# Redesigning an antibody Fv against a Reichenbachiella sulfur carrier protein

Target, a sulfur carrier protein from Reichenbachiella: MKVKLNDREIQIHTENNQLIELMKTNQLYHESGIAVAINEEILPRTIWEQYQVQDNDNILIITATQGG

Starting Fv, with each chain numbered sequentially: VH: EVKLVESGGGLVKLGGSLKLSCAASGFTFSKSRMSWVRQTPEKRLELVAAINPSGTRTYYPDTVKGLFTISRDNAKNTLYLQMSRLKSEDTALYYCTRYHTSPESEEPEVYWGQGTSVTVSS VL: DIVLTQSTSSLSASLGDRVTITCRASQDISFGLSWYQQRPDGTVKLLIYYTSNLQSGVPSRFSGSGSGTDYSLTITNLEQEDIATYFCQQYRPGSISTFGGGTKLEIK

Predicted complex (target, then binder):
């Protein structure tokens, strides 16, 4: 399947589509200070382990800071 | 205050077309996932369309794929549903809904409008 | 699409009772399940998100549980204001959502 990760197109196997593994393989996983958006929708950290990447997903790993 | 106001419903003949509108206020419309959910006369709820914040991705169940088109105008804070080749099973109350998540909270913000009624008759 | 089945369409109970409403999915749902309340006037409110998290402002007598294909909403100490229809919903970010058929709760 084909996805975008931080504006870069990548190919991944359908058998290896876990979001957490994709983040680790691309050195984008951090214990804190990041947020994930899938197709412009914020994905809470508590469900990252459950998320299976889908074909044509647009995945954005962003630096998150708590305001205020 | 979040407000979602649907309009454009009415009586339409089998095979006809209808365009629904939803005027949104009280939040940043361009940052929210928006959807149309219908409630049938039997009181069942069905999502019939959803659209991401930028409008670049749309989602449809198989029941309406190729028949309904969701769109948004972020400059006018308005959501649309174009319905075509209407069937009797499309008779329902159509709700505009907002779903929003943020990095600061895992709790989603979910709002539903009052709905606009669509009746498909022969 | 994931089909959600609420096997009980109507449920009658007394004030102060504990009731459990069930929802079964046609396949495992990895992101959990949401529960909605639709009051008789038609207003819709999210009660539970991600299976067991209580939405702010919802009384603690509401709770959710489940995993895999089997989910439930439990209401304790039933009050008159709990007269409503309850829907389960599954939603994965970036896809469509589906709803159960609803369970109408009446207080006798």
């Amino acid at each position: 399947m084909k996805v975008k990760l931080n504006d870069r197109e990548i190919q991944i196997h359908t058998e290896n589509n876990q979001l957490i593994e994709l983040m680790k393989t691309n050195q984008l996983y951090h214990e804190s200070g990041i947020a994930v958006a899938i197709n412009e929708e914020i994905l809470p950290r508590t469900i990252w382990e459950q998320y299976q990447v889908q074909d044509n997903d647009n995945i954005l790993i962003i630096t998150a800071t708590q305001g205020g | 205050e979040v407000k979602l106001v649907e309009s454009g419903g009415g009586l339409v003949k089998l095979g006809g077309s209808l365009k629904l509108s939803c005027a949104a206020s009280g939040f940043t419309f361009s940052k929210s996932r928006m959807s149309w959910v219908r409630q049938t006369p039997e009181k069942r709820l069905e999502l019939v369309a959803a659209i991401n914040p930028s409008g670049t991705r749309t989602y449809y169940p198989d029941t309406v794929k190729g028949l309904f088109t969701i769109s948004r105008d972020n400059a006018k804070n308005t959501l649309y549903l174009q319905m075509s080749r209407l069937k009797s099973e499309d008779t329902a109350l159509y709700y505009c809904t907002r779903y929003h998540t943020s990095p600061e909270s895992e709790e989603p913000e979910v709002y539903w409008g009052q709905g606009t009624s669509v009746t498909v008759s022969s | 699409d994931i089909v959600l089945t609420q096997s009980t369409s109507s449920l009658s109970a007394s004030l102060g009772d504990r009731v459990t409403i069930t929802c079964r999915a046609s396949q495992d749902i990895s992101f959990g399940l949401s529960w909605y309340q639709q009051r008789p006037d038609g207003t819709v409110k999210l009660l539970i998100y991600y299976t067991s998290n209580l939405q702010s402002g919802v009384p603690s007598r509401f709770s959710g549980s489940g995993s895999g294909t089997d989910y439930s909403l439990t209401i304790t100490n039933l009050e008159q204001e709990d007269i409503a229809t309850y829907f389960c919903q599954q939603y994965r970010p970036g896809s469509i959502s589906t709803f159960g058929g609803g369970t109408k709760l009446e207080i006798k």

All structures and binding outcomes here are computed predictions, not measurements.

## Trial 1

Does VH P103I/E104L hurt or help binding to the target?

Neither: predicted binding is about the same. In CDR-H3, VH P103 rests against target I42, and isoleucine keeps that contact while reaching target A35 on a strand. VH 104 makes no lasting contact as glutamate or leucine. Meanwhile VH E106 loses its packing against target T46, and VL R92 against target Y51, which may offset the added hydrophobic contact. The starting Fv remains the working design.

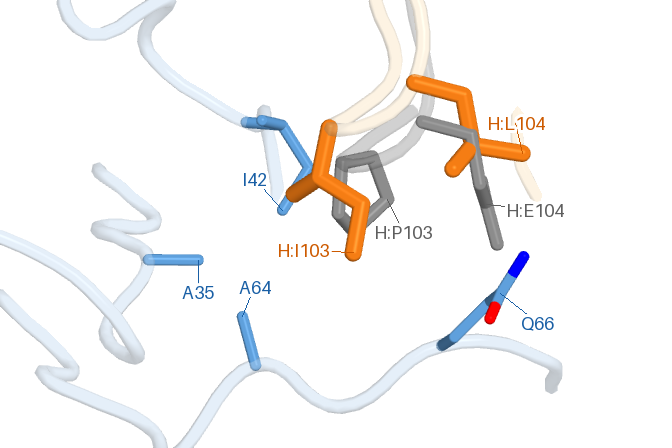
VH P103I/E104L, with old side chains in gray, new ones in orange, and target A35, I42, A64 and Q66 in blue. Each close-up shows one of several predicted models, with close polar atoms joined by dashes; the text follows the consensus of the predictions, so the two can differ.

## Trial 2

Should we expect VH R33K with VL S30L to boost binding?

No, expect little difference. In CDR-H1, lysine preserves the salt bridge that VH R33 makes with target E41, though not its packing. In CDR-L1, VL S30 only grazes target Q50, and leucine merely brushes Q50 and Q52. A positive charge at VH 33 may be enough to stand in for the arginine. Neither change is kept.

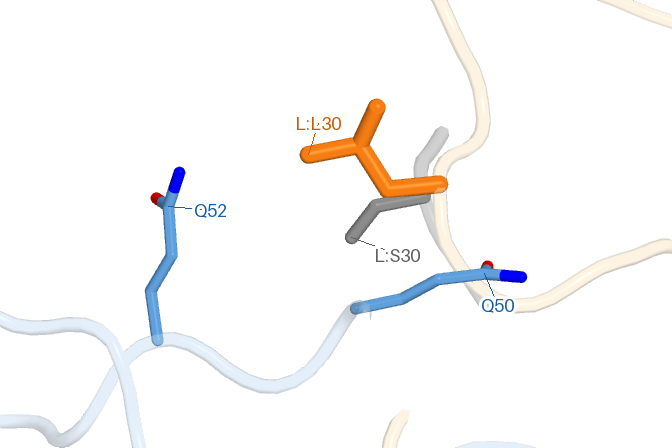
VL S30L with target Q50 and Q52.

## Trial 3

What effect does VH P53K with VL F31T have on affinity?

No discernible effect is predicted. VH 53, in CDR-H2, lies against target E40 as either residue, and lysine forms no salt bridge there. VL F31 covers target I47 and Y51, whereas the smaller threonine hardly reaches I47.

VH S54 also loses its hydrogen bonds to target E40, but VH T101 gains packing against target I42, and VH E106 bonds to the backbone of target R45. Gains and losses may cancel. The working design stays as it is.

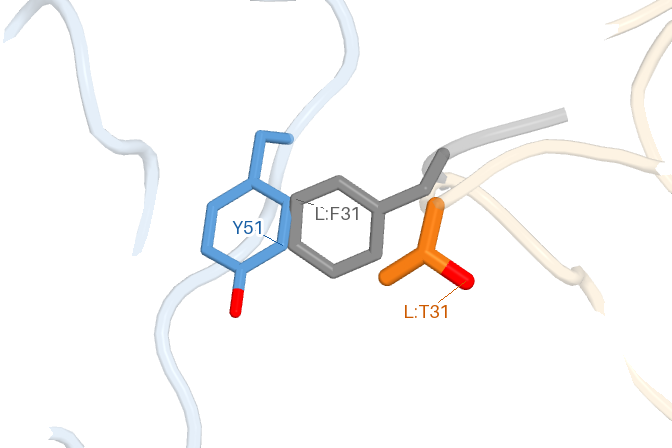
VL F31T with target Y51, the old binder laid onto the new pose.

## Trial 4

Does VH P53R with VL Y50D help or hurt binding?

It hurts, according to the prediction. Beforehand, VH P53 touches target E40, and the ring of VL Y50 in CDR-L2 lies against target P44 and I47. The variant has no reliable modelled placement, so its contacts are unknown. Aspartate seems a poor partner for those nonpolar residues, but this trial cannot separate the changes. Both are dropped.

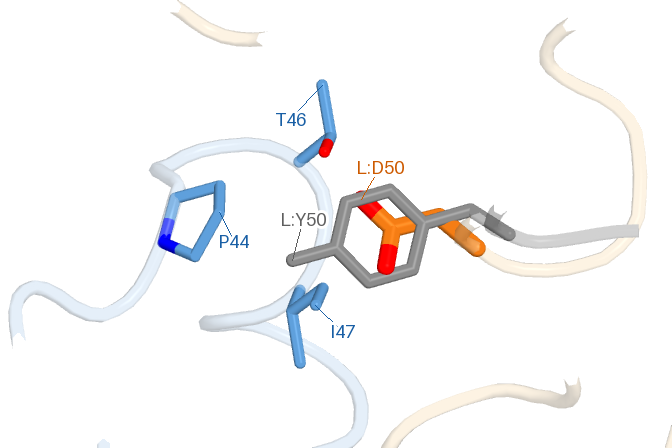
VL Y50D with target P44, T46 and I47.

## Trial 5

Is VH R57K likely to boost binding?

No, expect binding to stay about level. In CDR-H2, VH R57 leans on target N39 and hydrogen-bonds to it and to the backbone of target N56. Lysine, shorter and with fewer hydrogen-bond donors, only skims those residues. The arginine's contacts therefore appear to add little overall. The change is not adopted here.

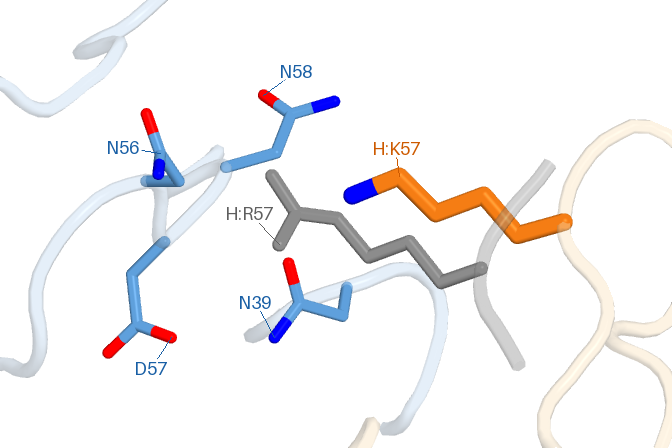
VH R57K with target N39, N56, D57 and N58.

## Trial 6

How does VL F31I affect affinity for the target?

Predicted affinity increases. Isoleucine retains the phenylalanine's contacts with target I47 and Y51 and adds the helical residue Q50. A branched aliphatic side chain may fit this patch better than a flat ring.

Other contacts adjust too. VH T101 trades a hydrogen bond to the backbone of target I42 for packing against that residue, while VH E106 and VL R92 bond to the backbones of target R45 and Q52, respectively. VL F31I enters the working design.

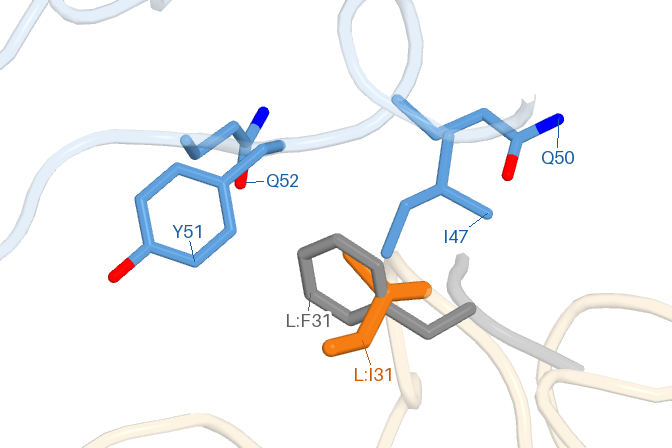
VL F31I with target I47, Q50, Y51 and Q52.

## Trial 7

Is binding helped or hurt by VH S54R with VL N53T?

Predicted binding is badly hurt. In CDR-H2, VH S54 hydrogen-bonds to target E40 through both backbone and side chain. Arginine keeps the backbone bond and adds packing and a salt bridge. In CDR-L2, threonine loses the faint contact of VL N53 with target T46, and elsewhere VL I31 slips off target Q50.

These contacts do not explain so large a decline, and a new salt bridge is evidently no guarantee of improvement. Neither change is kept.

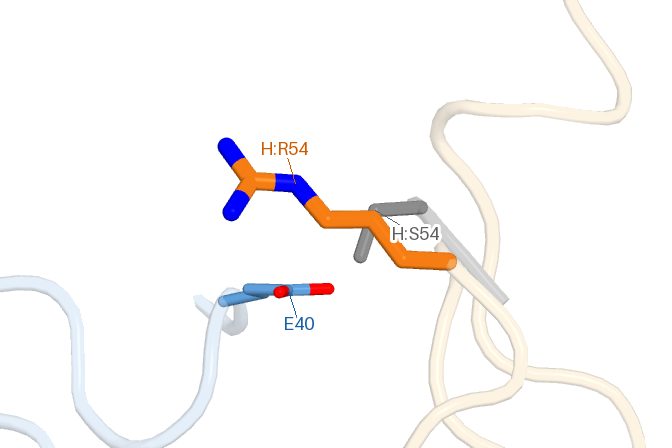
VH S54R with target E40.

## Trial 8

Should we expect a boost from VL Y50D on its own?

No, expect a steep decline. The tyrosine lies against target P44 and I47, and with aspartate the Fv cannot be placed with confidence. This time the loss belongs to a single change. The likely reason is that a short, charged side chain cannot replace a ring covering nonpolar surface, and is costly to strip of water. The working design keeps VL Y50.

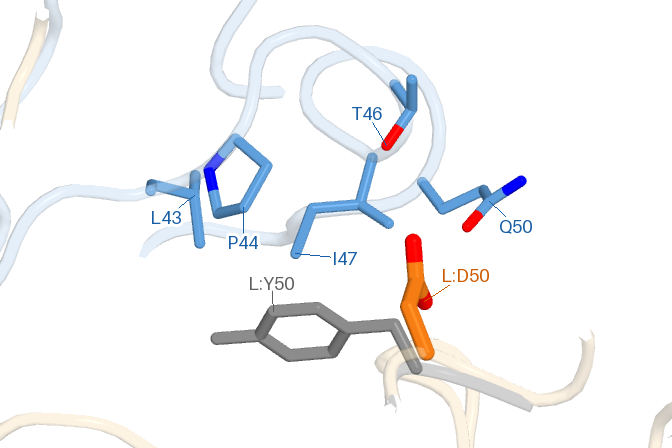
VL Y50D with target L43, P44, T46, I47 and Q50, the variant laid onto the earlier design's pose.

## Trial 9

What does VH R57K/P103I do to affinity?

Modelled affinity increases. Where VH P103 meets only target I42, isoleucine spans the hydrophobic cluster of A35, I42 and I62. VH K57 gives up the arginine's contacts with target N39 and N56. In CDR-L3, VL R92 gains a salt bridge with target D57, and the backbone of VL P93 bonds to target N39.

Fuller coverage of the cluster is a plausible cause, but neither change is isolated here. Each appeared in a neutral trial on the starting Fv, so their pairing or the presence of VL I31 may matter. Both join the working design.

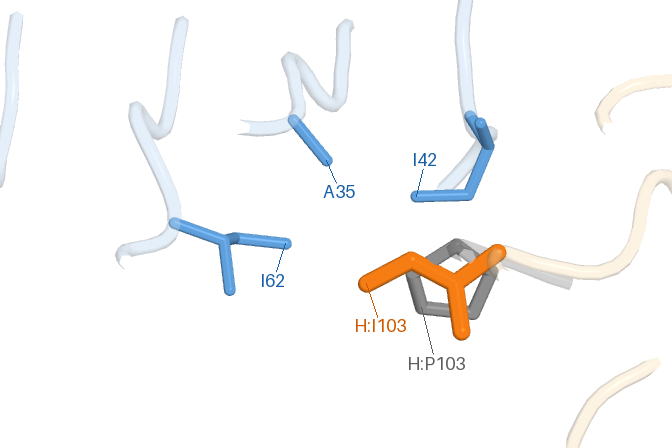
VH P103I with target A35, I42 and I62.

## Trial 10

Does VH E104D with VL G32F hurt or help binding?

It is predicted to hurt. VH 104 has no stable target contact with either acidic side chain. VL G32, in CDR-L1, also has none, but phenylalanine presses against target I47, Q50 and Y51, and the Fv shifts.

VL I31 loses target Y51, VL Y91 loses its hydrogen bond to target E41, and VH E106 loses its salt bridge with target R45. The ring may be crowding a patch that VL I31 already fills. Both changes are discarded.

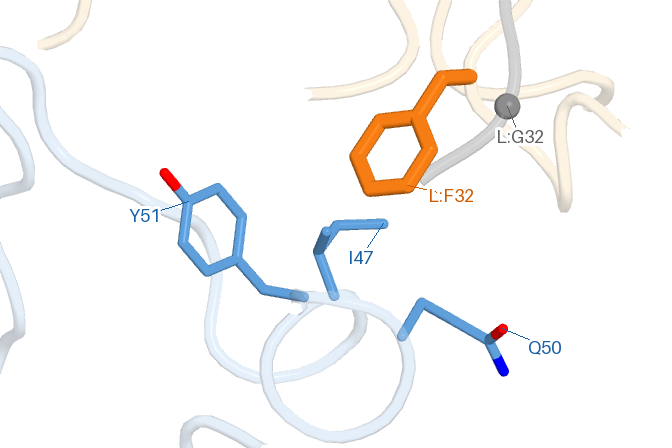
VL G32F with target I47, Q50 and Y51.

## Trial 11

Can we expect VH I103L with VL G94P to strengthen binding?

No, expect a large drop. Leucine at VH 103 holds target I42 but misses A35 and I62, suggesting that side-chain shape matters as well as hydrophobicity.

In CDR-L3, VL G94 lightly brushes target N39 and E41. Proline settles against N39, but neighbouring VL P93 loses its backbone hydrogen bond to that residue and its contact with target I38, perhaps because the loop stiffens. Either change could be responsible, and neither is kept.

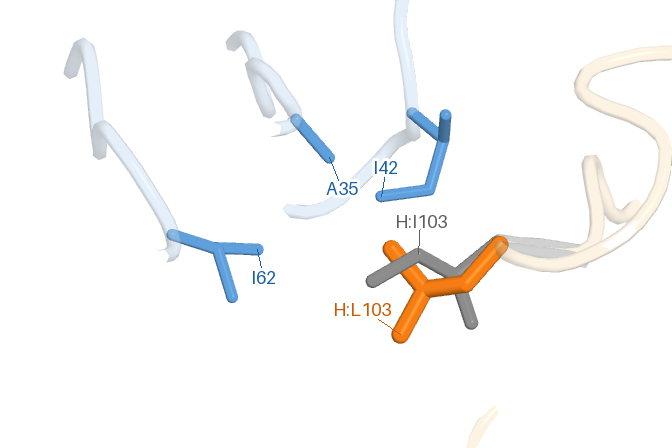
VH I103L with target A35, I42 and I62.

## Trial 12

How is affinity affected by VH T101I with VL R92K?

Computed affinity decreases sharply. In CDR-H3, isoleucine extends the contact of VH 101 from target I42 to P44 as well. VL R92 hydrogen-bonds to target Y51, lies along Q54 and forms a salt bridge with D57, whereas lysine only grazes Q54.

The lost network is the more visible explanation, since lysine has arginine's charge without its reach or bonding geometry. A cost from VH T101I cannot be excluded. The working design is unchanged.

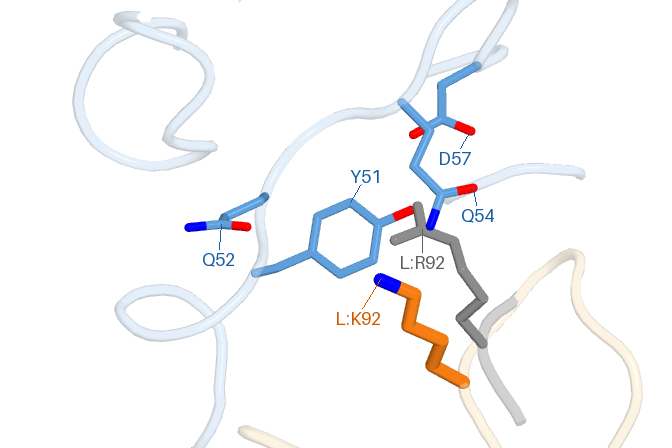
VL R92K with target Y51, Q52, Q54 and D57.

## Trial 13

Does VH S54T with VL R92H help binding or hurt it?

It hurts predicted binding greatly. Threonine at VH 54 loses the serine's hydrogen bonds to target E40, possibly because its extra methyl group fits poorly, and VH P53 also leaves E40. Histidine at VL 92 still touches target Y51 and Q54 and hydrogen-bonds to Y51 and D57, but lacks the salt bridge.

Farther away, VH I103 loses target I62. With losses on both chains, the blame cannot be divided, and both changes are dropped.

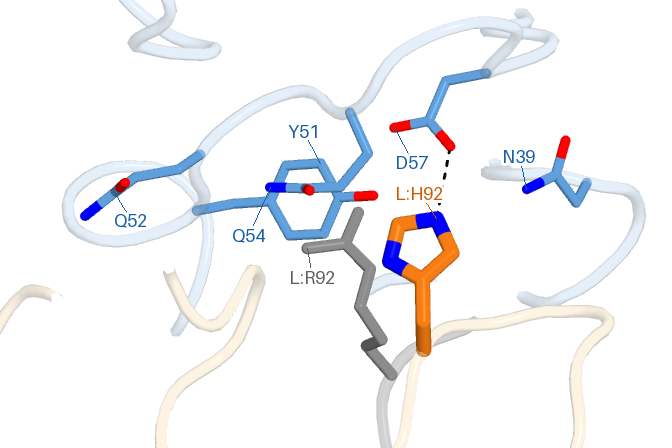
VL R92H with target N39, Y51, Q52, Q54 and D57.

## Trial 14

Should we expect VH F29D/Y99R to boost binding?

Yes, a boost is predicted. In CDR-H3, VH Y99 scarcely reaches target E41, while arginine lies against it and forms a salt bridge. VH 29, in CDR-H1, makes no persistent contact before or after. Pairing a long, positive side chain with the glutamate is the likelier explanation, although an indirect effect of VH F29D remains possible. Both changes enter the working design.

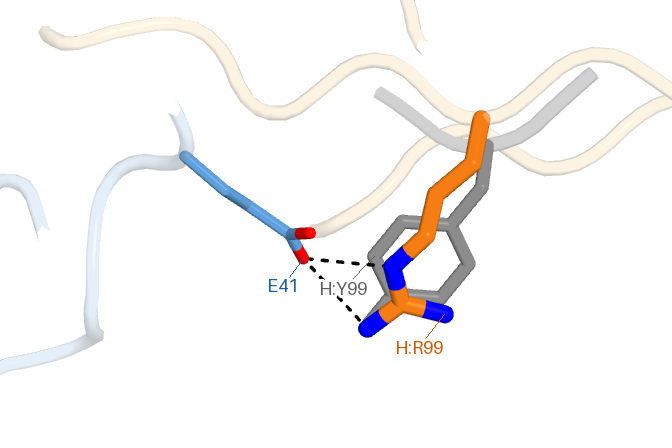
VH Y99R with target E41.

## Trial 15

What is the effect of VH G55R with VL G32F on affinity?

Predicted affinity falls steeply. VH 55, in CDR-H2, engages no target residue as glycine or arginine. Phenylalanine at VL 32 again reaches target I47, Q50 and Y51, where glycine makes no lasting contact, and again the Fv moves. VL I31 loses target I47, and VL N53 loses a hydrogen bond to target T46.

The resemblance to trial 10 supports crowding as a cause, though VL G32F is not tested alone. Neither change is kept.

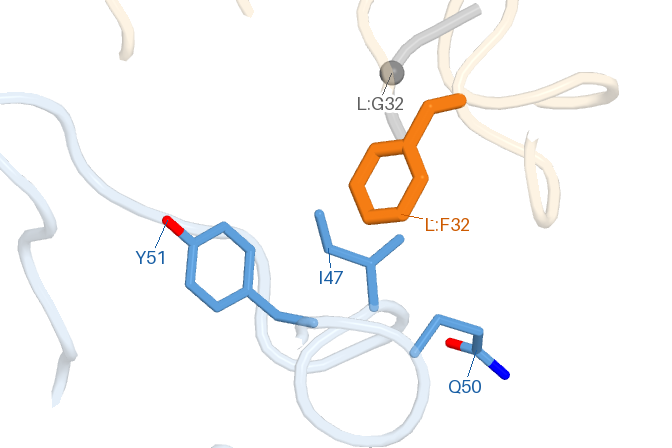
VL G32F with target I47, Q50 and Y51.

## Trial 16

Does VH S102K hurt or help binding?

Neither, by the prediction. This CDR-H3 position only skims target I42 as serine or lysine, which may be why it tolerates the longer, charged side chain. Neighbouring VH T101 gains a hydrogen bond to target E41 without an evident benefit. The working design keeps the serine.

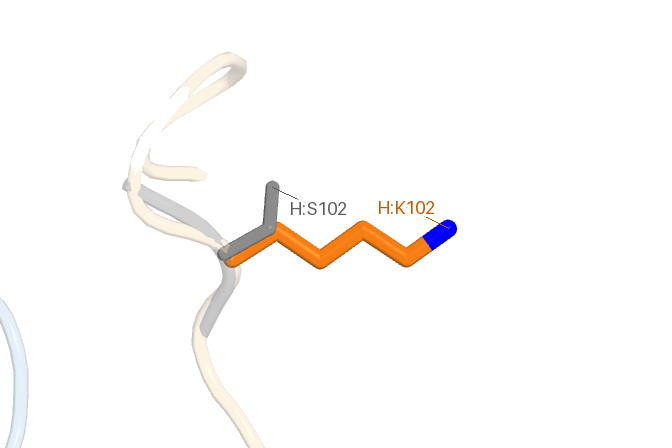
VH S102K, with no target residue close enough to be drawn.

## The resulting design

The best design overall comes from trial 14 and carries VH F29D/R57K/Y99R/P103I and VL F31I. It is predicted to bind far better than the starting Fv, with moderate confidence in the modelled interface.

Its sequence: VH: EVKLVESGGGLVKLGGSLKLSCAASGFTDSKSRMSWVRQTPEKRLELVAAINPSGTKTYYPDTVKGLFTISRDNAKNTLYLQMSRLKSEDTALYYCTRRHTSIESEEPEVYWGQGTSVTVSS VL: DIVLTQSTSSLSASLGDRVTITCRASQDISIGLSWYQQRPDGTVKLLIYYTSNLQSGVPSRFSGSGSGTDYSLTITNLEQEDIATYFCQQYRPGSISTFGGGTKLEIK

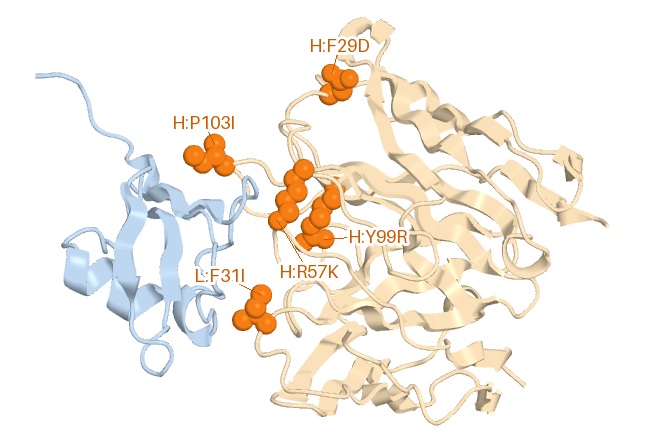
The whole final complex, with the target in pale blue, the binder in pale orange and side chains that differ from the start as orange spheres.

## What this target wants from a binder

The predictions favor well-fitted hydrophobic side chains on the target's nonpolar patches: isoleucine at VH 103 against target A35, I42 and I62, isoleucine at VL 31 against target I47, Q50 and Y51, and tyrosine at VL 50 over target P44 and I47. The VL preferences have the firmest support, because single changes test them.

At the target's acidic residues, the favored designs place a small hydrogen-bonding serine at VH 54 for E40, arginine at VH 99 and tyrosine at VL 91 for E41, and arginine at VL 92 for D57. VH E106 supplies the opposite charge for target R45, and VL P93 holds target I38 and N39.

The predictions argue against aspartate at VL 50. Less certainly, since the changes come in pairs, they disfavor a bulky ring at VL 32, proline at VL 94, leucine at VH 103, larger residues at VH 54, and lysine or histidine at VL 92. Chemically similar replacements are not automatically safe, and a new contact should be weighed against those it displaces.